The binder covers a patch of Centromere protein M where leucine, isoleucine and valine side chains, carried on helices and loops, lie among several arginines. It meets this surface mainly with its second and third helices. All structures and outcomes here are computed; none is measured.

Target: MSVLRPLDKLPGLNTATVLLVGSEDALLQQLADSMLKEDCASELRVHLAKALPLPSNVNRPRIDLIVFVINLHSKYSLQHVEESLHHVDASFFLGRVCFLGTGAGQEHHCILHRNTVLKLAHTYRSPLFFCDLEVEDFRATMAQRLVRMLLICAGHVRGVSALNLLSLLRTSETPPPEEL

Starting binder, our first lead: MSLEEVFEYRDRLLIALEKIKDPVDKESVRTYIMLVENYASFAFKNQTEEEAKEVEKSFKKMLKVAEELAQ

Backbone model:
Amino acid sequence: MSVLRPLDKLPGLNTATVLLVGSEDALLQQLADSMLKEDCASELRVHLAKALPLPSNVNRPRIDLIVFVINLHSKYSLQHVEESLHHVDASFFLGRVCFLGTGAGQEHHCILHRNTVLKLAHTYRSPLFFCDLEVEDFRATMAQRLVRMLLICAGHVRGVSALNLLSLLRTSETPPPEEL
Amino acid sequence: MSLEEVFEYRDRLLIALEKIKDPVDKESVRTYIMLVENYASFAFKNQTEEEAKEVEKSFKKMLKVAEELAQ
């Protein structure tokens, strides 16, 4: 099974394609629907996968941005993302990957998973966001952010590239102090 | 770069946005504003001096582009 590589196909004219990866099908679809509602000049395409590698019989699209969606209440969700990351070419981690932690409103119950996800994002030098995707208003705000990141990765934003995202869109979250 | 300077970048980007007619150019400048707001909210307190210098270079570039598009 091939490693997913960025920019490995010619882009469609004015298209921007995101791959949402996560084990929570309904949540991924809700996020995709929210992203597709965004008013933008580009033709947005959203692809969903439970895990990587993609099925071998699927005609693989060009992918500009990968979003890994992690349910903070599910070790299974986290394990699937950790395994999937082995199938992503290192060049994707130059601004074309982002992690999205979600949990159905039980913030203090997620501490162990938060630390693991923080370490994961630090290891892969990629942005990490936390958002309760079950709440429509929060989901809509996150979708808008993801669309803007996608447009950067697709080369549709003047003067900003995916590589710039490593410094411009870093979260304020760092590994716990004892690990520094 | 001070937080006051970050807010100045945001304010000037907003002014430029109001003058831009092309929807694609508007999208670029809205995206610049998102990046500046993210920096002010989260990244500012946790960045190294080297990272902050790279961010400032990027903000200056974004502002120059936005103001040129607004003319």

Problem: Would T31V and N38D, both in helix 2, leave the binder holding the target any differently?

Solution: Yes, more strongly, by prediction. Valine, like threonine, rests against the target's R148, I152 and V157. Aspartate keeps asparagine's contact with target L169 and adds a salt bridge to R145. That charge pair plausibly helps, though neither mutation is tested alone. This design becomes the current lead.

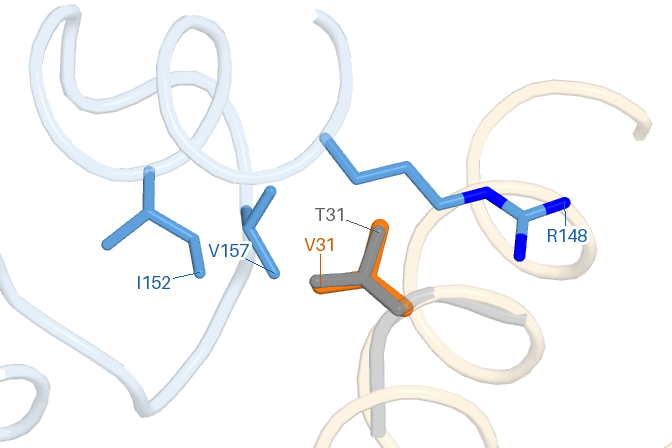
T31V beside target R148, I152 and V157, with the old side chain gray, the new one orange and target residues blue. The close-ups each come from a single predicted structure, whose polar contacts are dashed; a bond that most other predictions lack is treated as absent in the text.

Problem: Does E27S, early in helix 2, do anything to binding?

Solution: Yes, it greatly weakens predicted binding. Glutamate touches target C40 and L151 and hydrogen-bonds to the backbone of A41. Serine only grazes L151, so the position seems to need length, negative charge or both.

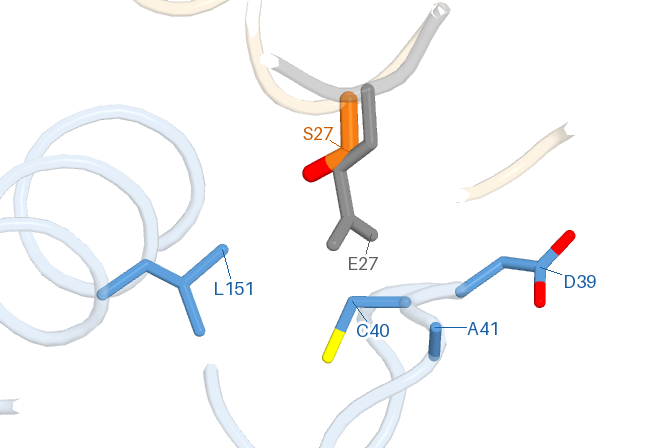
E27S with target D39, C40, A41 and L151.

Problem: What would you expect D25E, in the same helix, to do to binding strength?

Solution: Probably weaken it, and the computed loss is large. Aspartate forms a salt bridge with target R158; with glutamate, the binder cannot be placed reliably. The charge is unchanged, which suggests that one extra carbon is poorly tolerated here.

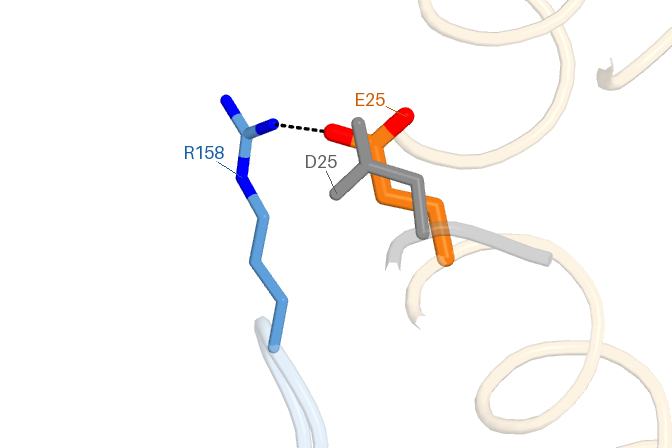
D25E with target R158.

Problem: F7Y, over in helix 1: good idea or bad idea for binding?

Solution: Bad idea; predicted affinity drops sharply. Neither ring makes lasting contact with the target. Elsewhere, binder L35 loses target V160 and L169, but the contacts do not explain how an added hydroxyl causes this.

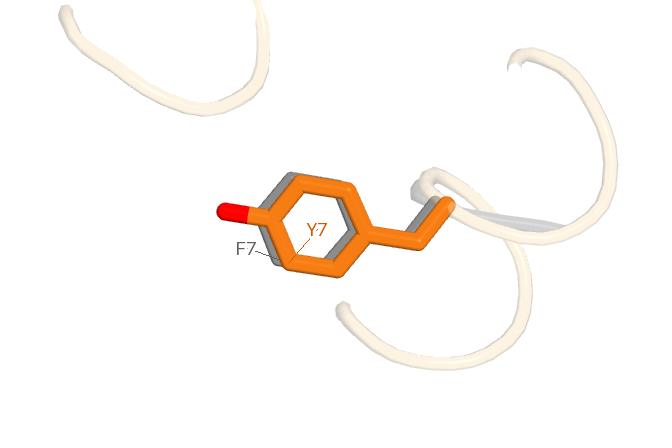
F7Y, with no target residue near enough to draw.

Problem: Do E27S, R30K and F42K, all in helix 2, reduce the binder's hold?

Solution: Yes, the modelled hold is much reduced, and no dependable binding arrangement emerges. In the current lead, R30 only brushes target R148, whereas F42 lies against target F129 and R145 and hydrogen-bonds through its backbone to S172. Lysine may suit that spot poorly, but E27S already does harm alone.

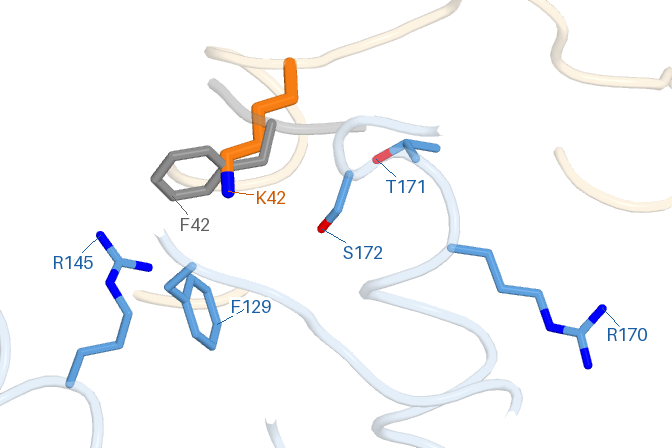
F42K with target F129, R145 and S172.

Problem: Would P23K and V24K in helix 2, with V65E in helix 3, change how the binder binds?

Solution: Yes, it is predicted to bind far more weakly. Positions 23 and 24 previously had little contact; now K23 pairs with target D39 and K24 hydrogen-bonds to target N14. E65 keeps valine's contact with target R158 and adds a salt bridge. However, binder F42 loses its bonds to target S172, and binder L35 leaves target L169. The new polar contacts may come at the expense of the existing fit.

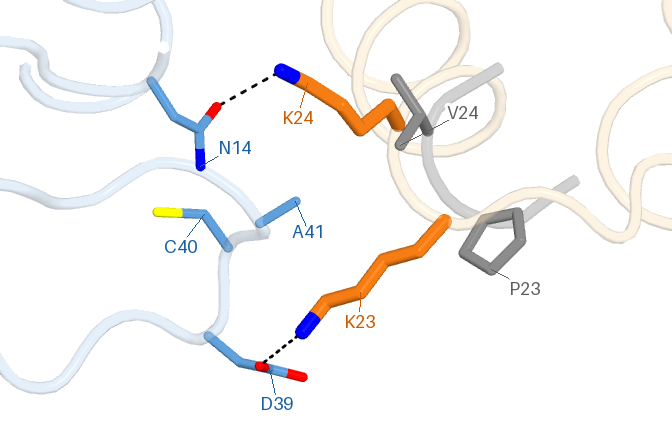
V24K and P23K with target N14, D39, C40 and A41.

Problem: Does combining F42K with N46A in the following loop and K61E in helix 3 affect binding at all?

Solution: Yes, computed binding is much weaker, and the binder's position becomes uncertain. In the current lead, F42 and N46 both hydrogen-bond to target S172, while K61 leans on target G159. Removing the ring and the amide may loosen that end of helix 2, though the blame cannot be divided.

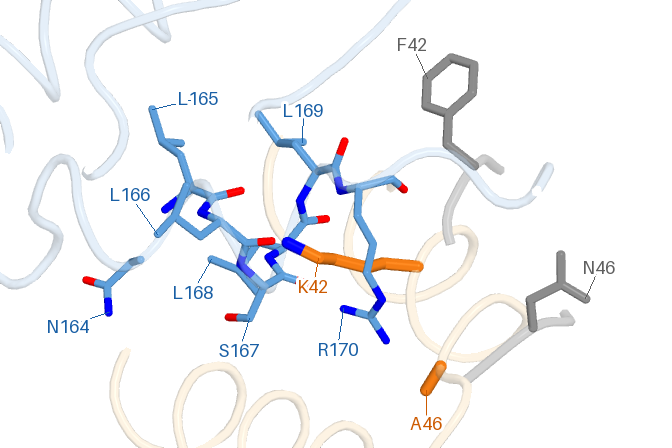
F42K and N46A, laid onto the earlier design's pose, with target N164 through R170.

Problem: What, if anything, should we expect from M34S and A43G in helix 2 with E51K in helix 3?

Solution: A large fall in predicted affinity. Serine keeps methionine's contact with target R148 but loses R145. Glycine gives up alanine's contact with target R170, and lysine trades glutamate's salt bridge to that arginine for contacts with S167 and T171. Lost packing and reversed charge could both contribute.

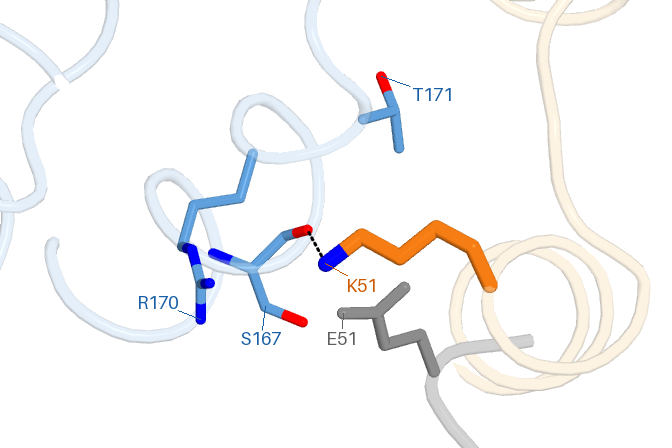
E51K with target S167, R170 and T171.

Problem: E27S with just F42K: good idea or bad?

Solution: Bad; modelled binding falls steeply, with no trustworthy pose. Gone are the glutamate that reached target C40, A41 and L151 and the ring that met target F129 and R145. Evidently the damage does not require R30K.

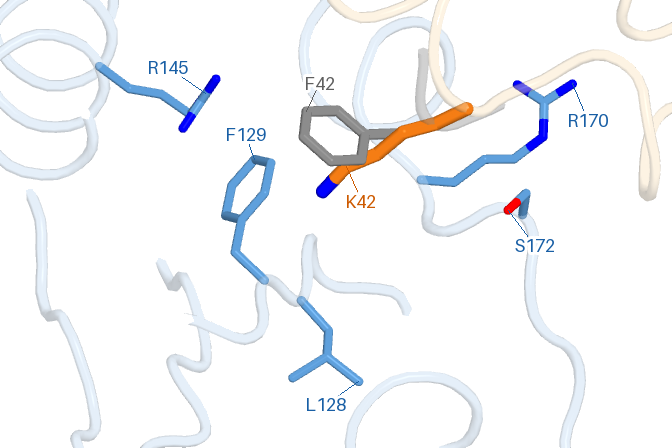
F42K, laid onto the earlier design's pose, with target F129, R145 and S172.

Problem: Do V31T and A43S in helix 2, with A52D in helix 3, loosen the hold on the target?

Solution: No, the predicted hold becomes much firmer. The restored threonine keeps valine's packing and now hydrogen-bonds to target R148. Where alanine simply touched target R170, serine hydrogen-bonds to the backbones of L168 and R170. Position 52 has no stable target contact before or after. The small hydroxyl groups are a likely explanation, though no mutation is isolated. All three pass into the current lead.

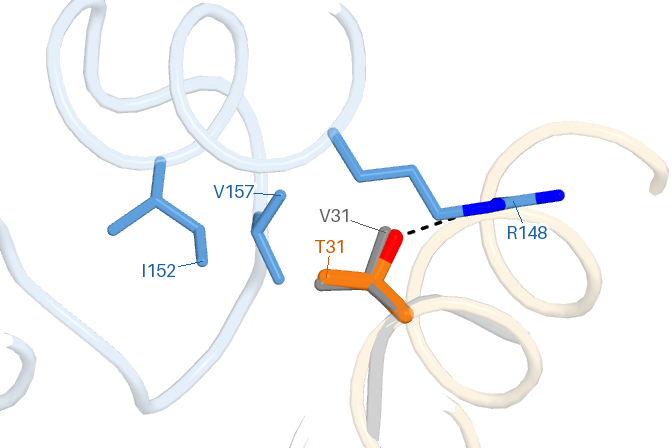
V31T with target R148, I152 and V157.

Problem: Would E27V and Y39W in helix 2, plus V55H in helix 3, make binding differ from the current lead's?

Solution: Yes, it is far weaker by prediction, and no pose can be trusted. The lead's E27 reaches target C40, A41 and L151; its Y39 skims target S167 and L168, and its V55 sits against that same pair. Larger rings may crowd this spot, but losing the glutamate could matter too.

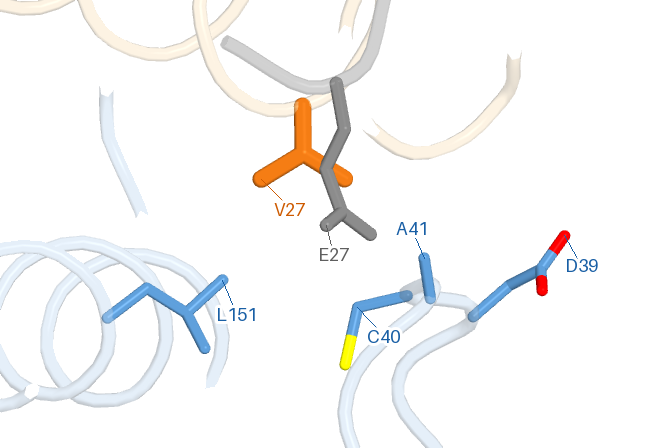
E27V with target D39, C40, A41 and L151.

Problem: Does V55R on its own do anything to binding?

Solution: Yes, it weakens computed binding severely. Valine nestles against target S167 and L168, whereas arginine scarcely meets L168. Binder T31 and F42 also lose their hydrogen bonds to target R148 and S172, respectively. A long, charged side chain seems ill suited to this close packing.

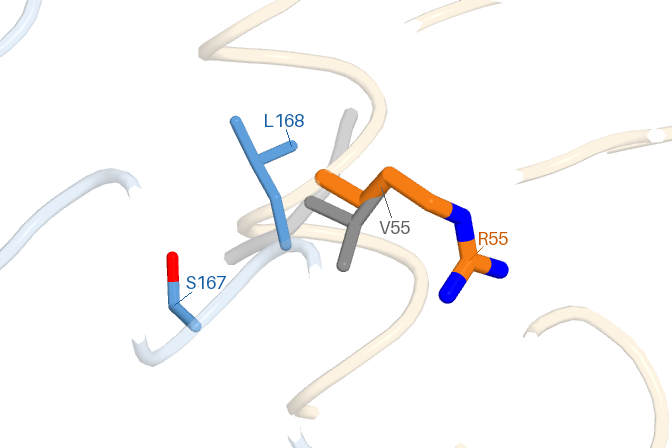
V55R with target S167 and L168.

Problem: What would you expect T31I and D38E to do to affinity?

Solution: Probably lower it, by a wide predicted margin. Isoleucine touches the same residues as threonine but cannot keep the hydrogen bond to target R148. Glutamate retains the salt bridge to target R145 and reaches L169, while binder F42 comes away from target F129 and R145. The added bulk at either position may unsettle helix 2.

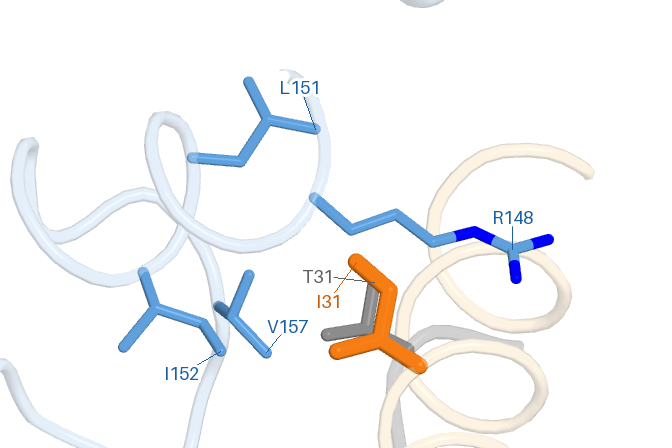
T31I with target R148, L151, I152 and V157.

Problem: S28D, in helix 2: good idea or bad idea for binding?

Solution: Good idea; predicted affinity rises. Serine only skirts target H156, V157 and R158, while aspartate settles against V157 and forms a salt bridge with R158. Binder E27 also leaves target C40, A41 and L151 to pair with R148. Better matching of acids to arginines is the likely reason. The mutation joins the current lead.

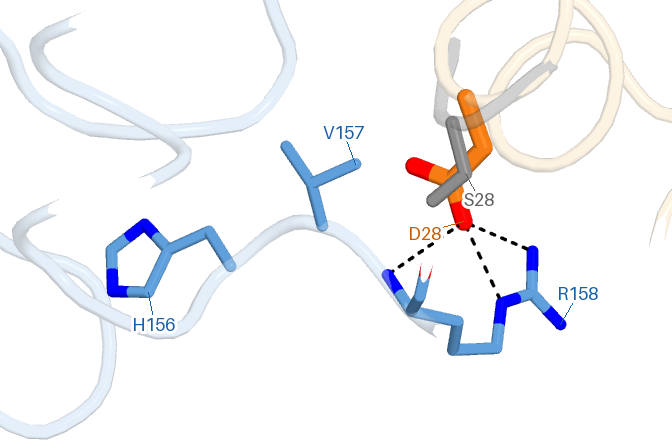
S28D with target H156, V157 and R158.

Problem: Do D38R and F42Y, with L69Y in helix 3, reduce how well the binder holds on?

Solution: Yes, the modelled hold is greatly reduced. Arginine forfeits aspartate's salt bridge to target R145. Tyrosine 42 loses phenylalanine's contacts with target F129 and S172, although both new residues hydrogen-bond to the target's L128 backbone. Tyrosine 69 hardly reaches target R158, where leucine rested, and binder D25 and D28 lose their bridges to it. The new contacts apparently cannot replace these losses.

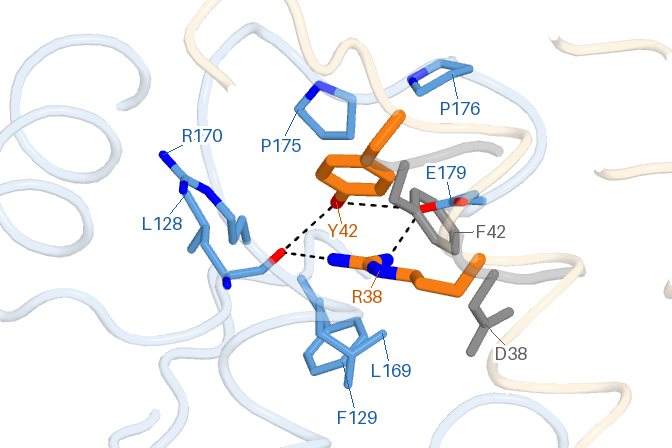
F42Y and D38R with target L128, F129, L169 and P175.

The best design overall carries S28D, N38D, A43S and A52D, with threonine back at position 31. It is predicted to bind far more strongly than the starting binder, through a confidently modelled interface.

Final binder: MSLEEVFEYRDRLLIALEKIKDPVDKEDVRTYIMLVEDYASFSFKNQTEEEDKEVEKSFKKMLKVAEELAQ

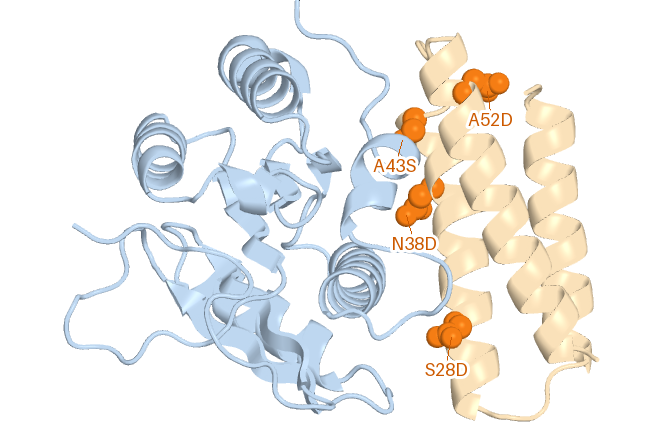
The final complex, with the target pale blue, the binder pale orange and side chains that differ from the start as orange spheres.

What, then, does this target want? The predictions favor acidic binder residues facing its arginines: D25 and D28 at R158, E27 at R148, D38 at R145 and E51 at R170. Among these they favor close nonpolar packing, with binder L35 against target I152 and L169, binder V55 and F59 against target L168, and binder F42 against target F129. Small hydroxyl side chains at binder positions 31 and 43 add hydrogen bonds, though their support comes from a combined change.

The predictions disfavor lengthening binder D25, shortening E27 to serine, putting arginine at 55 and putting tyrosine at 7, away from the interface. Designs with a positive charge at binder position 38, 42 or 51 also fare poorly, always alongside other mutations. A new salt bridge is no guarantee of improvement, so weigh each added contact against what the rest of the interface gives up.